The target is the Holliday junction branch migration complex subunit RuvA from Bacteroidota.

Target sequence: MFAYLHGAFKHKSPTSVVVDCSGVGYEVHISLYTYGKMESLESGRLWIQQIVREDKHTLYGFIDQVEKELFNYLISVSGIGPNTARLILSGMTPGSVKSAIMSEDHVSFTRVKGVGPKTAKRLIVELKDKIEKISAGQEFGIPTNQSNTSREEALSALITLGFQKAQVLKAIAKVEQTLDEDAETEMWIKTALQQLAG

Starting minibinder sequence: SRALEKLIRFVDLAVDAARAALERFLRGPAVISFDPGALAEAERAFEEVRDEFYPRGILQVRTREDFRERLMALLYRLYDRRRRQ

Predicted complex (target, then binder):
């Protein structure tokens, strides 16, 4: 029924927004991913998926079509309803969801409220072949097969916050010469910032 | 140095704001939001760092809007990090 809604964003929260379309206010449920992308916007377009139940119509809204496609794949999995899919997309970016499915990382999904090990494994099995159809064009450098070290986390955090990648890599490489591999992420960050400040 | 202190304060405030929002999400109802005060402090720290380091090419973020997107991305990366523990 609804493809999208375009209007003024009213009553914004991490879980919902009202889209005011020429005086008609539509309550739209959103993920944290979408909230983060639209929080600073006064108006715009949200892609809509209408969910119809016996006694309730619910609108779920997405900042882009990649997130909407992923939402629809998620709810196709037995044991994953619309609210659980919204929570998955609130705890994980669309890119992280794709990466976790491709790498068969079911543990990442179990950290989402309402997703147990059986459902997480079923999600991966059912979606692995389908996930390559989903566009990945708006990823923010989400890793697919990363080492899980404090050094790598420090690198990722600094790049994510907007520090120039080549300079961060150089700083981390120099810091690596002086820090124990067991140093915490915070120590890697602070020592790397010493290099960037000079 | 004052430049280093600005960088450390900026990163500390950004990480703390994202971590606090994530911790509330993991322990309670599925409502994730940044504390308005913590966000405002992180934004002020961002602007001080941007004014010094954006012209030097060290920071590649110019606007509050882009910073807010990156802060959200940081929250998501902290979540990914927890899944590996």
């Amino acid at each position: 029924m609804f493809a999208y809604l375009h209007g003024a964003f009213k009553h914004k929260s991490p879980t919902s927004v009202v889209v005011d379309c020429s005086g008609v206010g539509y309550e739209v449920h959103i993920s944290l991913y979408t909230y983060g992308k639209m929080e600073s916007l006064e108006s715009g377009r949200l892609w809509i998926q209408q969910i119809v139940r016996e006694d309730k119509h619910t609108l779920y809204g997405f900042i882009d079509q990649v997130e909407k496609e992923l939402f629809n794949y998620l709810i196709s999995v037995s044991g994953i309803g619309p609210n659980t899919a919204r929570l998955i997309l609130s705890g994980m970016t669309p890119g992280s969801v794709k990466s976790a499915i491709m790498s068969e990382d079911h543990v990442s999904f179990t950290r989402v409220k309402g997703v147990g090990p059986k459902t997480a494994k079923r999600l991966i099995v059912e979606l692995k072949d389908k996930i390559e159809k989903i566009s990945a064009g708006q990823e923010f450098g989400i890793p697919t097969n990363q080492s899980n070290t404090s050094r790598e986390e420090a690198l990722s955090a600094l790049i994510t916050l907007g520090f120039q990648k080549a300079q961060v890599l150089k700083a981390i490489a120099k810091v690596e010469q002086t820090l124990d591999e067991d140093a915490e992420t915070e120590m890697w960050i602070k020592t790397a910032l010493q290099q960037l400040a000079g | 140095s004052r430049a280093l202190e600005k960088l450390i304060r900026f990163v500390d405030l950004a990480v703390d704001a994202a971590r606090a929002a994530l911790e509330r999400f993991l322990r309670g109802p599925a409502v994730i939001s940044f504390d308005p005060g913590a966000l405002a402090e992180a934004e002020r720290a961002f602007e001080e760092v941007r004014d010094e380091f954006y012209p030097r090419g060290i920071l590649q973020v110019r606007t509050r809007e882009d910073f807010r997107e990156r802060l959200m991305a940081l929250l998501y990366r902290l979540y990914d990090r927890r899944r590996r523990q």

Nothing here has been tested in the laboratory: all structures and effects on binding are computed predictions.

The first design makes the replacement Leu39Lys in helix 2 of the binder, where the leucine has no stable contact with the target. The change is predicted to be very harmful, and no reliable bound arrangement emerges. Lost contacts cannot explain this, although a charge in place of a hydrophobic side chain may disturb the binder's own fold. The starting sequence remains the current lead.

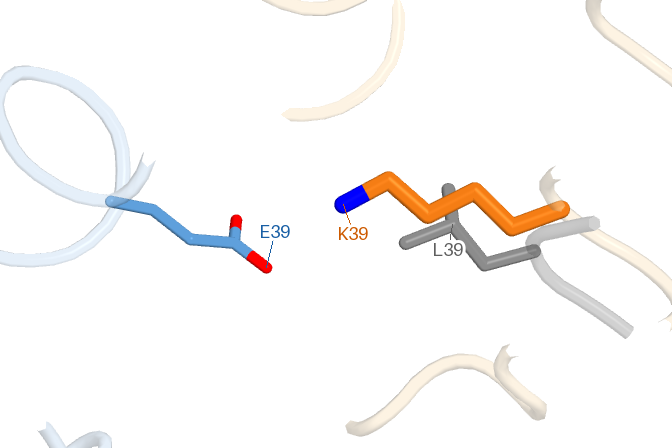
Leu39Lys near target Glu39, with the old side chain in gray, the new one in orange and target residues in blue. Only one of the repeated predictions is pictured each time, with dashes for its possible hydrogen bonds; some don't hold up in repeat predictions, and the text doesn't count them.

Arg56Pro alters a binder loop residue that only grazes target Leu196, Ala197 and Gly198. Predicted affinity is lower, and the replacement is dropped. The proline makes no lasting contact with the target. Besides giving up those light contacts, it restricts the backbone and may change the shape of the loop.

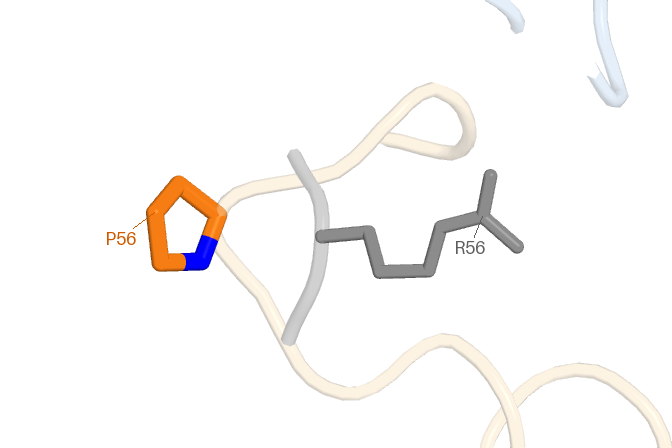
Pro29Asp is not yet present in this close-up of Arg56Pro, which has no target residue near enough to draw.

Pro29Asp changes another loop position, one with no persistent target contact. This design is predicted to bind more tightly and becomes the current lead. The aspartate brushes target Arg111, against which binder Val31 now packs. Elsewhere, binder Arg19 gains a salt bridge to target Glu186, binder Leu7 reaches target Leu196, and binder Asp12 no longer sits close to the like charge of Glu186. The benefit may come from these scattered adjustments more than from the aspartate's own contact.

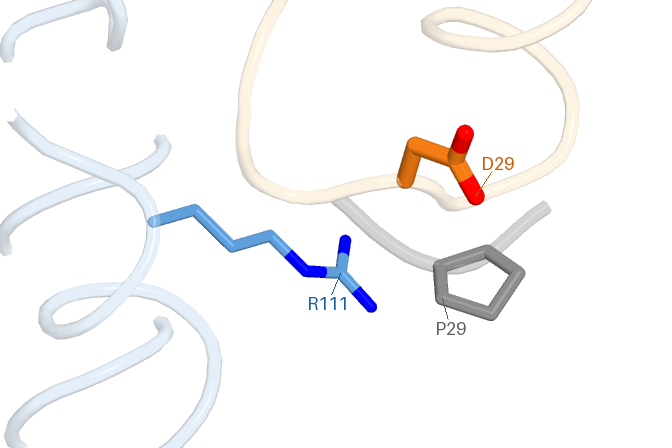
Pro29Asp beside target Arg111.

In Ile58Asn + Arg83Leu, the binder's loop isoleucine packs against target Phe163 and forms a backbone hydrogen bond with target Gln164, while the helix 3 arginine just skims target Phe140 and Gly141. Predicted affinity is far lower, and the pair is discarded. The model finds no convincing way to dock this binder. Placing a polar amide against the phenylalanine is the likelier cause, but the two replacements are not tested separately.

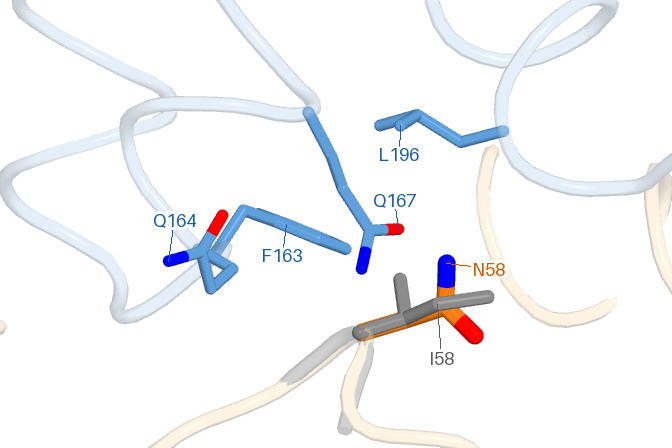
Ile58Asn with target Phe163, Gln164, Gln167 and Leu196.

Asp12Leu + Tyr76His replaces a helix 1 aspartate, which has no steady target contact in the current lead, and a helix 3 tyrosine that rests on target Leu32 and Tyr33. The combination is predicted to be helpful, and both replacements join Pro29Asp in the current lead. The binder shifts: Leu12 packs against target Glu186 and Ile189, while His76 holds no target contact. Binder Ile8 gains target Leu193 and binder Val11 gains target Leu158, although binder Leu4 and Leu7 lose target Ala197. Leucine plausibly extends the hydrophobic face of helix 1 and removes an acid from an acidic neighborhood, but the credit belongs to the pair.

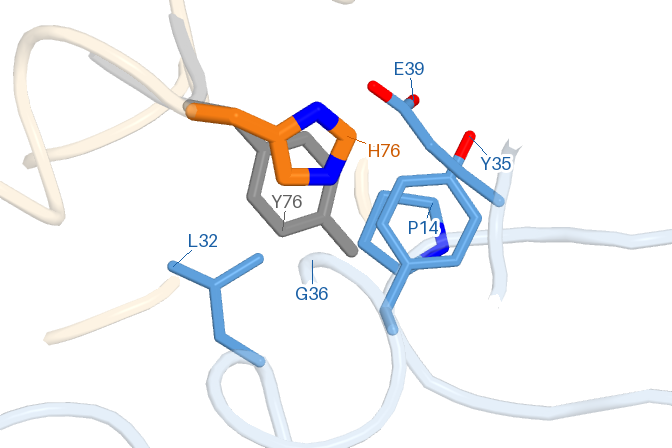
Tyr76His with nearby target residues, including Leu32, Tyr35 and Glu39.

Arg77Tyr acts on a helix 3 side chain in glancing contact with target Ser156 and Thr160. It is predicted to be harmless but brings no clear gain, so the current lead keeps arginine. The ring packs against target Glu153 and Ser156, and binder Arg81 trades packing on target Glu152 for a salt bridge with Glu153. This edge of the interface seems to accept either arrangement.

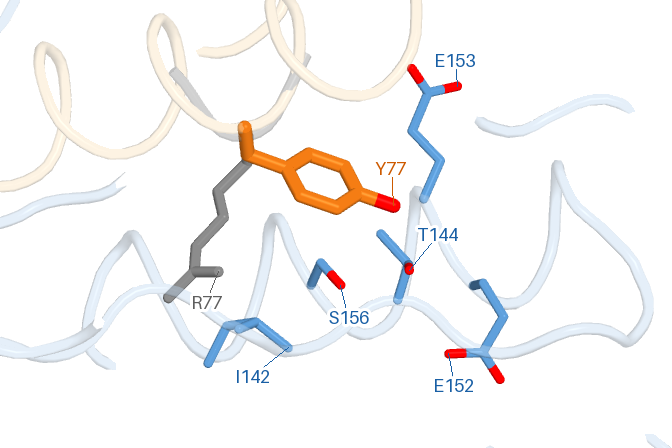
Arg77Tyr near target Glu152, Glu153 and Ser156.

Ile8Glu + Arg19Met changes two helix 1 residues: the isoleucine packs on target Lys190 and Leu193, and the arginine forms salt bridges with target Glu153 and Glu186. The design is predicted to bind much more weakly and is set aside. In a shifted pose, Glu8 hardly reaches the isoleucine's partners, Met19 has no stable contact, and binder Val11 and Leu12 lose some packing. A nearby lysine evidently does not guarantee a good site for an acid. Lost hydrophobic packing and lost charge pairing could both contribute.

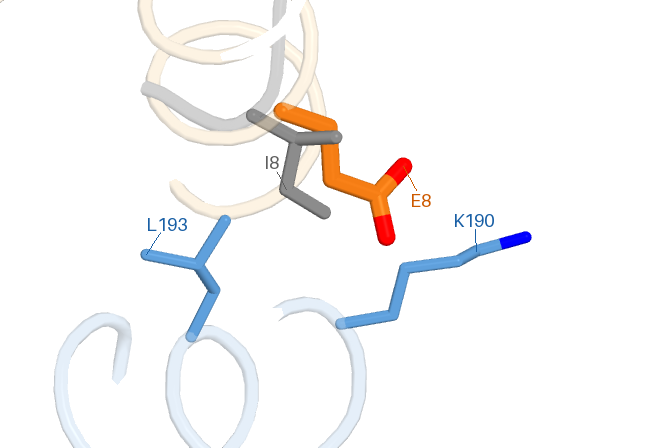
Ile8Glu with target Lys190 and Leu193.

Leu22Asp + Arg27Ile lies farther along helix 1, where neither original residue keeps contact with the target. Predicted affinity falls sharply, leaving the current lead in place. The new residues make no steady contact either, yet the binder moves, and its Leu4, Leu7 and Val11 lose target Gln194, Leu193 and Leu158, respectively. The effect is probably indirect, perhaps because aspartate, a poor helix former, cannot supply the leucine's support within the binder.

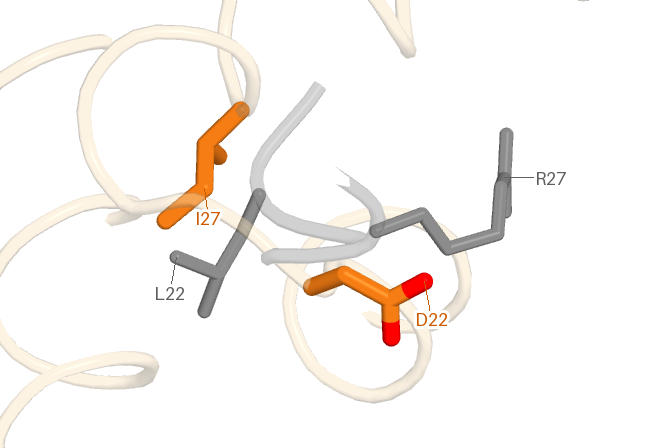
Leu22Asp + Arg27Ile, with no target residue close enough to be shown.

Leu7Gly + Met72Tyr combines a helix 1 leucine that lies against target Phe163 and Leu193 with a helix 3 methionine that has no lasting target contact. The pair is predicted to be very harmful and is not kept. Gly7 scarcely meets Leu193, Tyr72 finds no partner, and binder Leu12 loses target Ile189. Glycine is the natural suspect, since it removes a hydrophobic side chain and tends to loosen a helix, though the tyrosine's share is unknown.

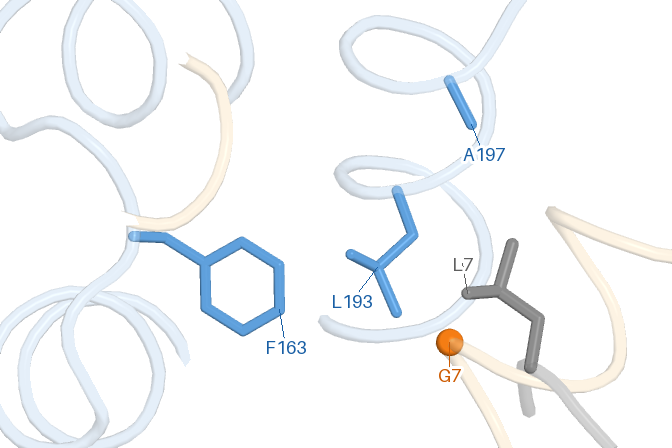
Leu7Gly with target Phe163, Leu193 and Ala197.

Val61Thr modifies a binder loop residue in light contact with target Leu161 and Gly162. Predicted affinity is essentially unchanged, and valine stays. Threonine, similar in shape, adds a hydrogen bond to the backbone of Leu161. That bond may only repay the cost of taking the hydroxyl group away from water.

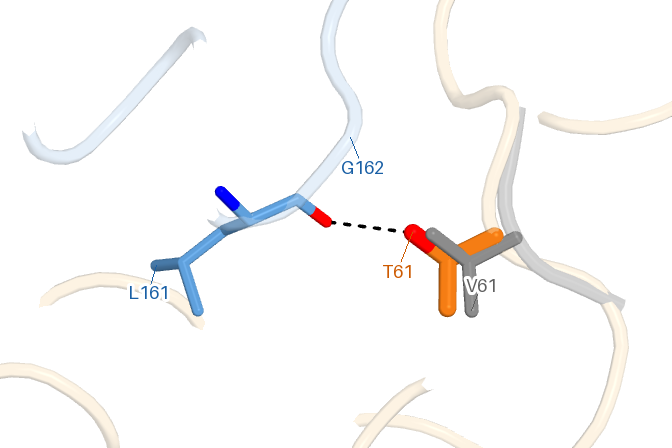
Val61Thr beside target Leu161 and Gly162.

Leu4His falls near the start of helix 1, where the leucine packs against target Leu193 and Gln194. This single replacement is predicted to make binding much weaker, and it is rejected. Histidine keeps Gln194 but loses Leu193. The pose changes too, costing binder Leu12 its contact with target Ile189 and binder Arg19 its salt bridge to target Glu153. A flat, polar ring appears to be a poor substitute for the aliphatic side chain that seats this end of the helix.

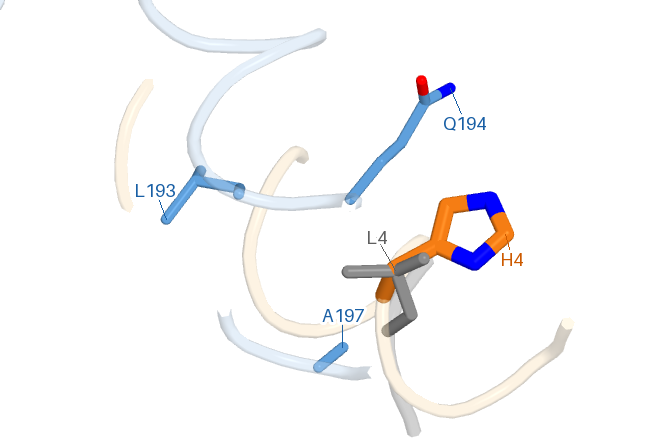
Leu4His with target Leu193, Gln194 and Ala197.

Leu12Met + Leu74Val exchanges hydrophobic residues in two binder helices. Leu12 packs on target Glu186 and Ile189, and Leu74, in helix 3, on target Ala157 and Leu161. Predicted affinity is much lower, so both leucines are retained. Met12 keeps only Glu186, the shorter Val74 meets target Thr160 and Leu161, and the displaced binder loses the salt bridge from its Arg19 to Glu186. At one or both positions, shape seems to matter as well as hydrophobicity.

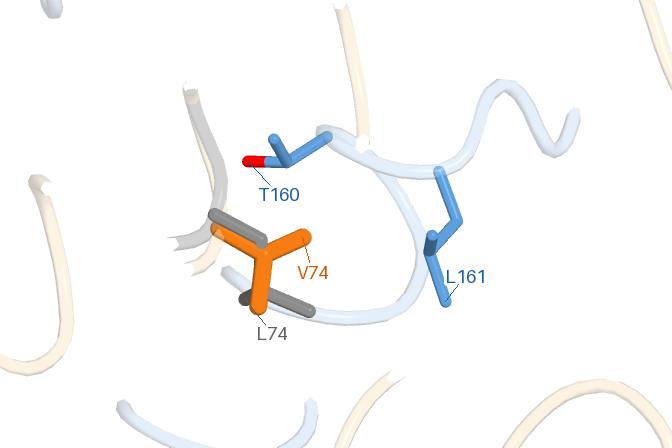
Leu74Val beside target Thr160 and Leu161.

Phe25Met + Met72Gln alters positions in helices 1 and 3 that have no stable contact with the target. The pair is predicted to be harmless, without improving on the current lead, and is not carried forward. Neither new residue engages the target, which is consistent with both lying outside the binding surface.

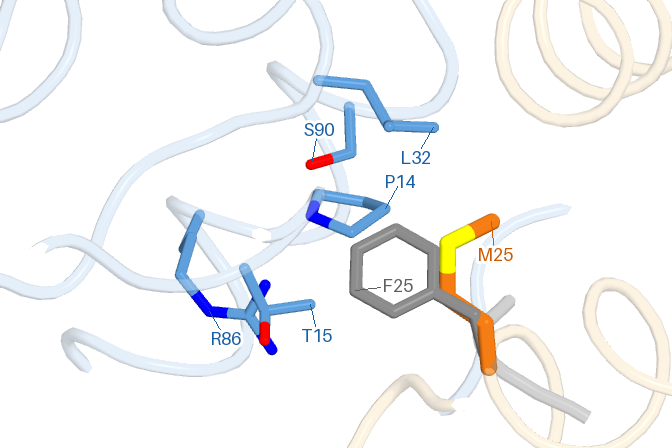
Phe25Met with surrounding target residues, including Leu32, Arg86 and Ser90.

Ile8Met returns to the helix 1 isoleucine that contacts target Lys190 and Leu193. The design is predicted to bind more weakly, and isoleucine is kept. Methionine preserves both partners and also reaches target Ile189, but the binder shifts, its Leu12 loses Ile189, and its Arg19 loses the salt bridge to target Glu153. The longer, flexible side chain may gain its contact at a neighbor's expense. Together with the glutamate design, this suggests a preference for a compact, branched hydrophobic residue.

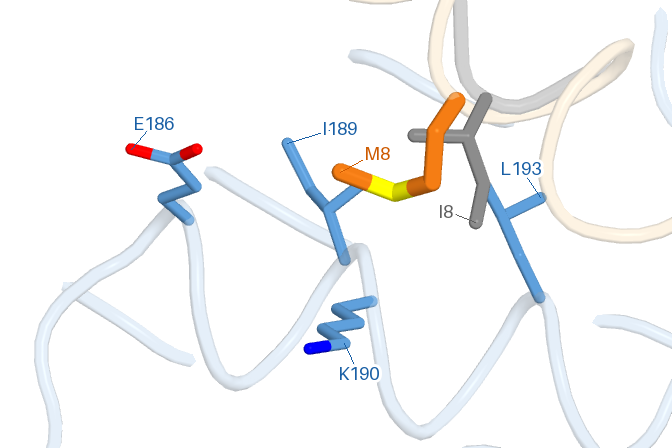
Ile8Met among target Glu186, Ile189, Lys190 and Leu193.

Leu7Asp + Val15Leu replaces the helix 1 leucine that packs on target Phe163 and Leu193, along with a valine that lightly touches target Ala157 and Ile189. This combination is predicted to be strongly harmful and is abandoned. Asp7 retains Leu193 but not Phe163, Leu15 only grazes target Thr185 and Ile189, and binder Phe53 and Ile58 lose target Ala197 as the pose moves. A charge on this hydrophobic patch is probably costly. Both designs that remove Leu7 fare badly, although each carries a second replacement.

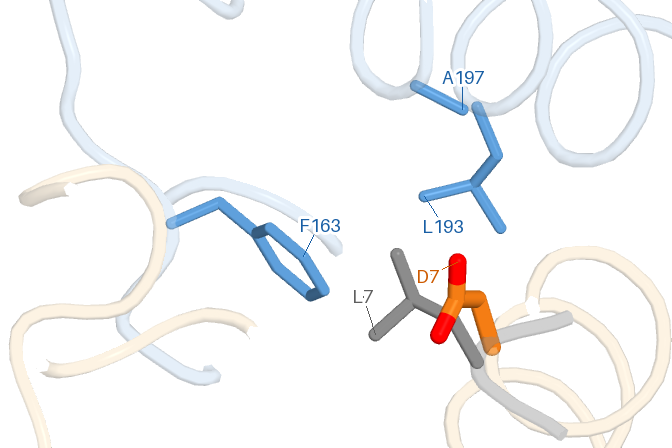
Leu7Asp with target Phe163, Leu193 and Ala197.

Phe67Asn + Arg84Ser changes a helix 3 phenylalanine at the margin of target Leu161 and an arginine near the binder's end with no steady contact. Predicted affinity is about the same, and the current lead stands. Neither new side chain holds on to the target, while binder Val11 gains Leu161 and binder Arg56 and Arg77 pick up hydrogen bonds. The original residues may contribute little, or these small gains may offset their loss.

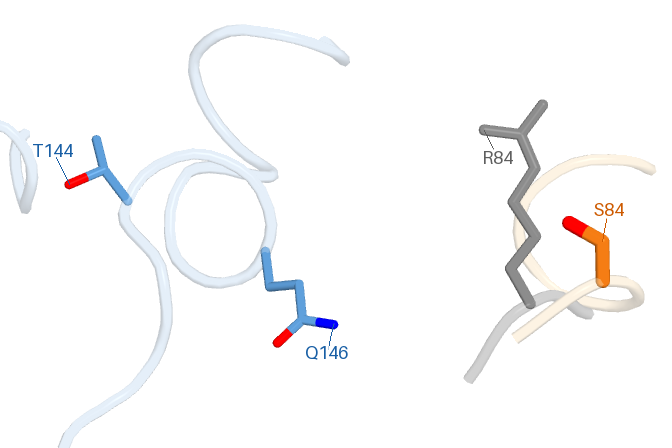
Arg84Ser near target Thr144 and Gln146.

The best design overall is therefore Pro29Asp + Asp12Leu + Tyr76His. It is predicted to bind far more tightly than the starting minibinder, and its interface is modelled with confidence.

Final sequence: SRALEKLIRFVLLAVDAARAALERFLRGDAVISFDPGALAEAERAFEEVRDEFYPRGILQVRTREDFRERLMALLHRLYDRRRRQ

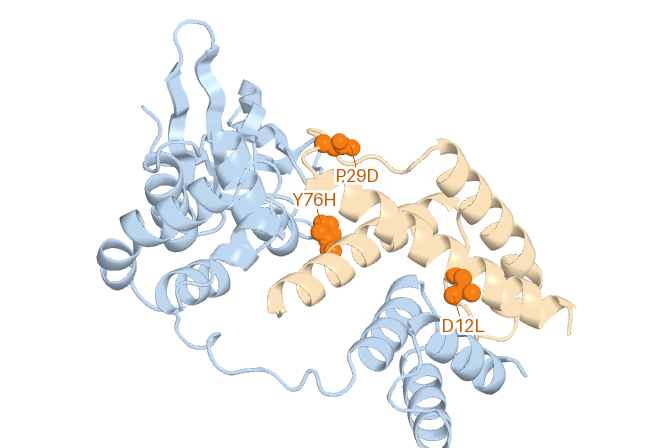
The whole final complex, with the target in pale blue, the binder in pale orange and the side chains that differ from the start as orange spheres.

The predictions favor a binder that covers the target's hydrophobic surface around Leu158, Leu161, Phe163, Ile189 and Leu193 with well-fitted aliphatic side chains. Binder helix 1 supplies Leu4, Leu7, Ile8, Val11 and Leu12, with the most direct evidence for leucine at position 4 and isoleucine at position 8. Binder Ile58 and Leu59 add packing on target Phe163, and binder Leu74 covers target Ala157 and Leu161. Around this core, the favored design pairs the backbone of binder residues 58 and 60 with target Gln164 and Gly162, and offers the positive charge of binder Arg19 to target Glu153 and Glu186. Aspartate is preferred to proline at binder position 29.

The predictions argue against polar, charged or very small residues in the hydrophobic patch, and against assuming that one hydrophobic side chain can stand in for another. They also disfavor proline at binder position 56, lysine at position 39 and the Leu22Asp + Arg27Ile pair, despite little or no target contact there. Binder positions 25, 61, 67, 72, 77 and 84 tolerate some change, but added contacts at the rim bring no clear predicted gain.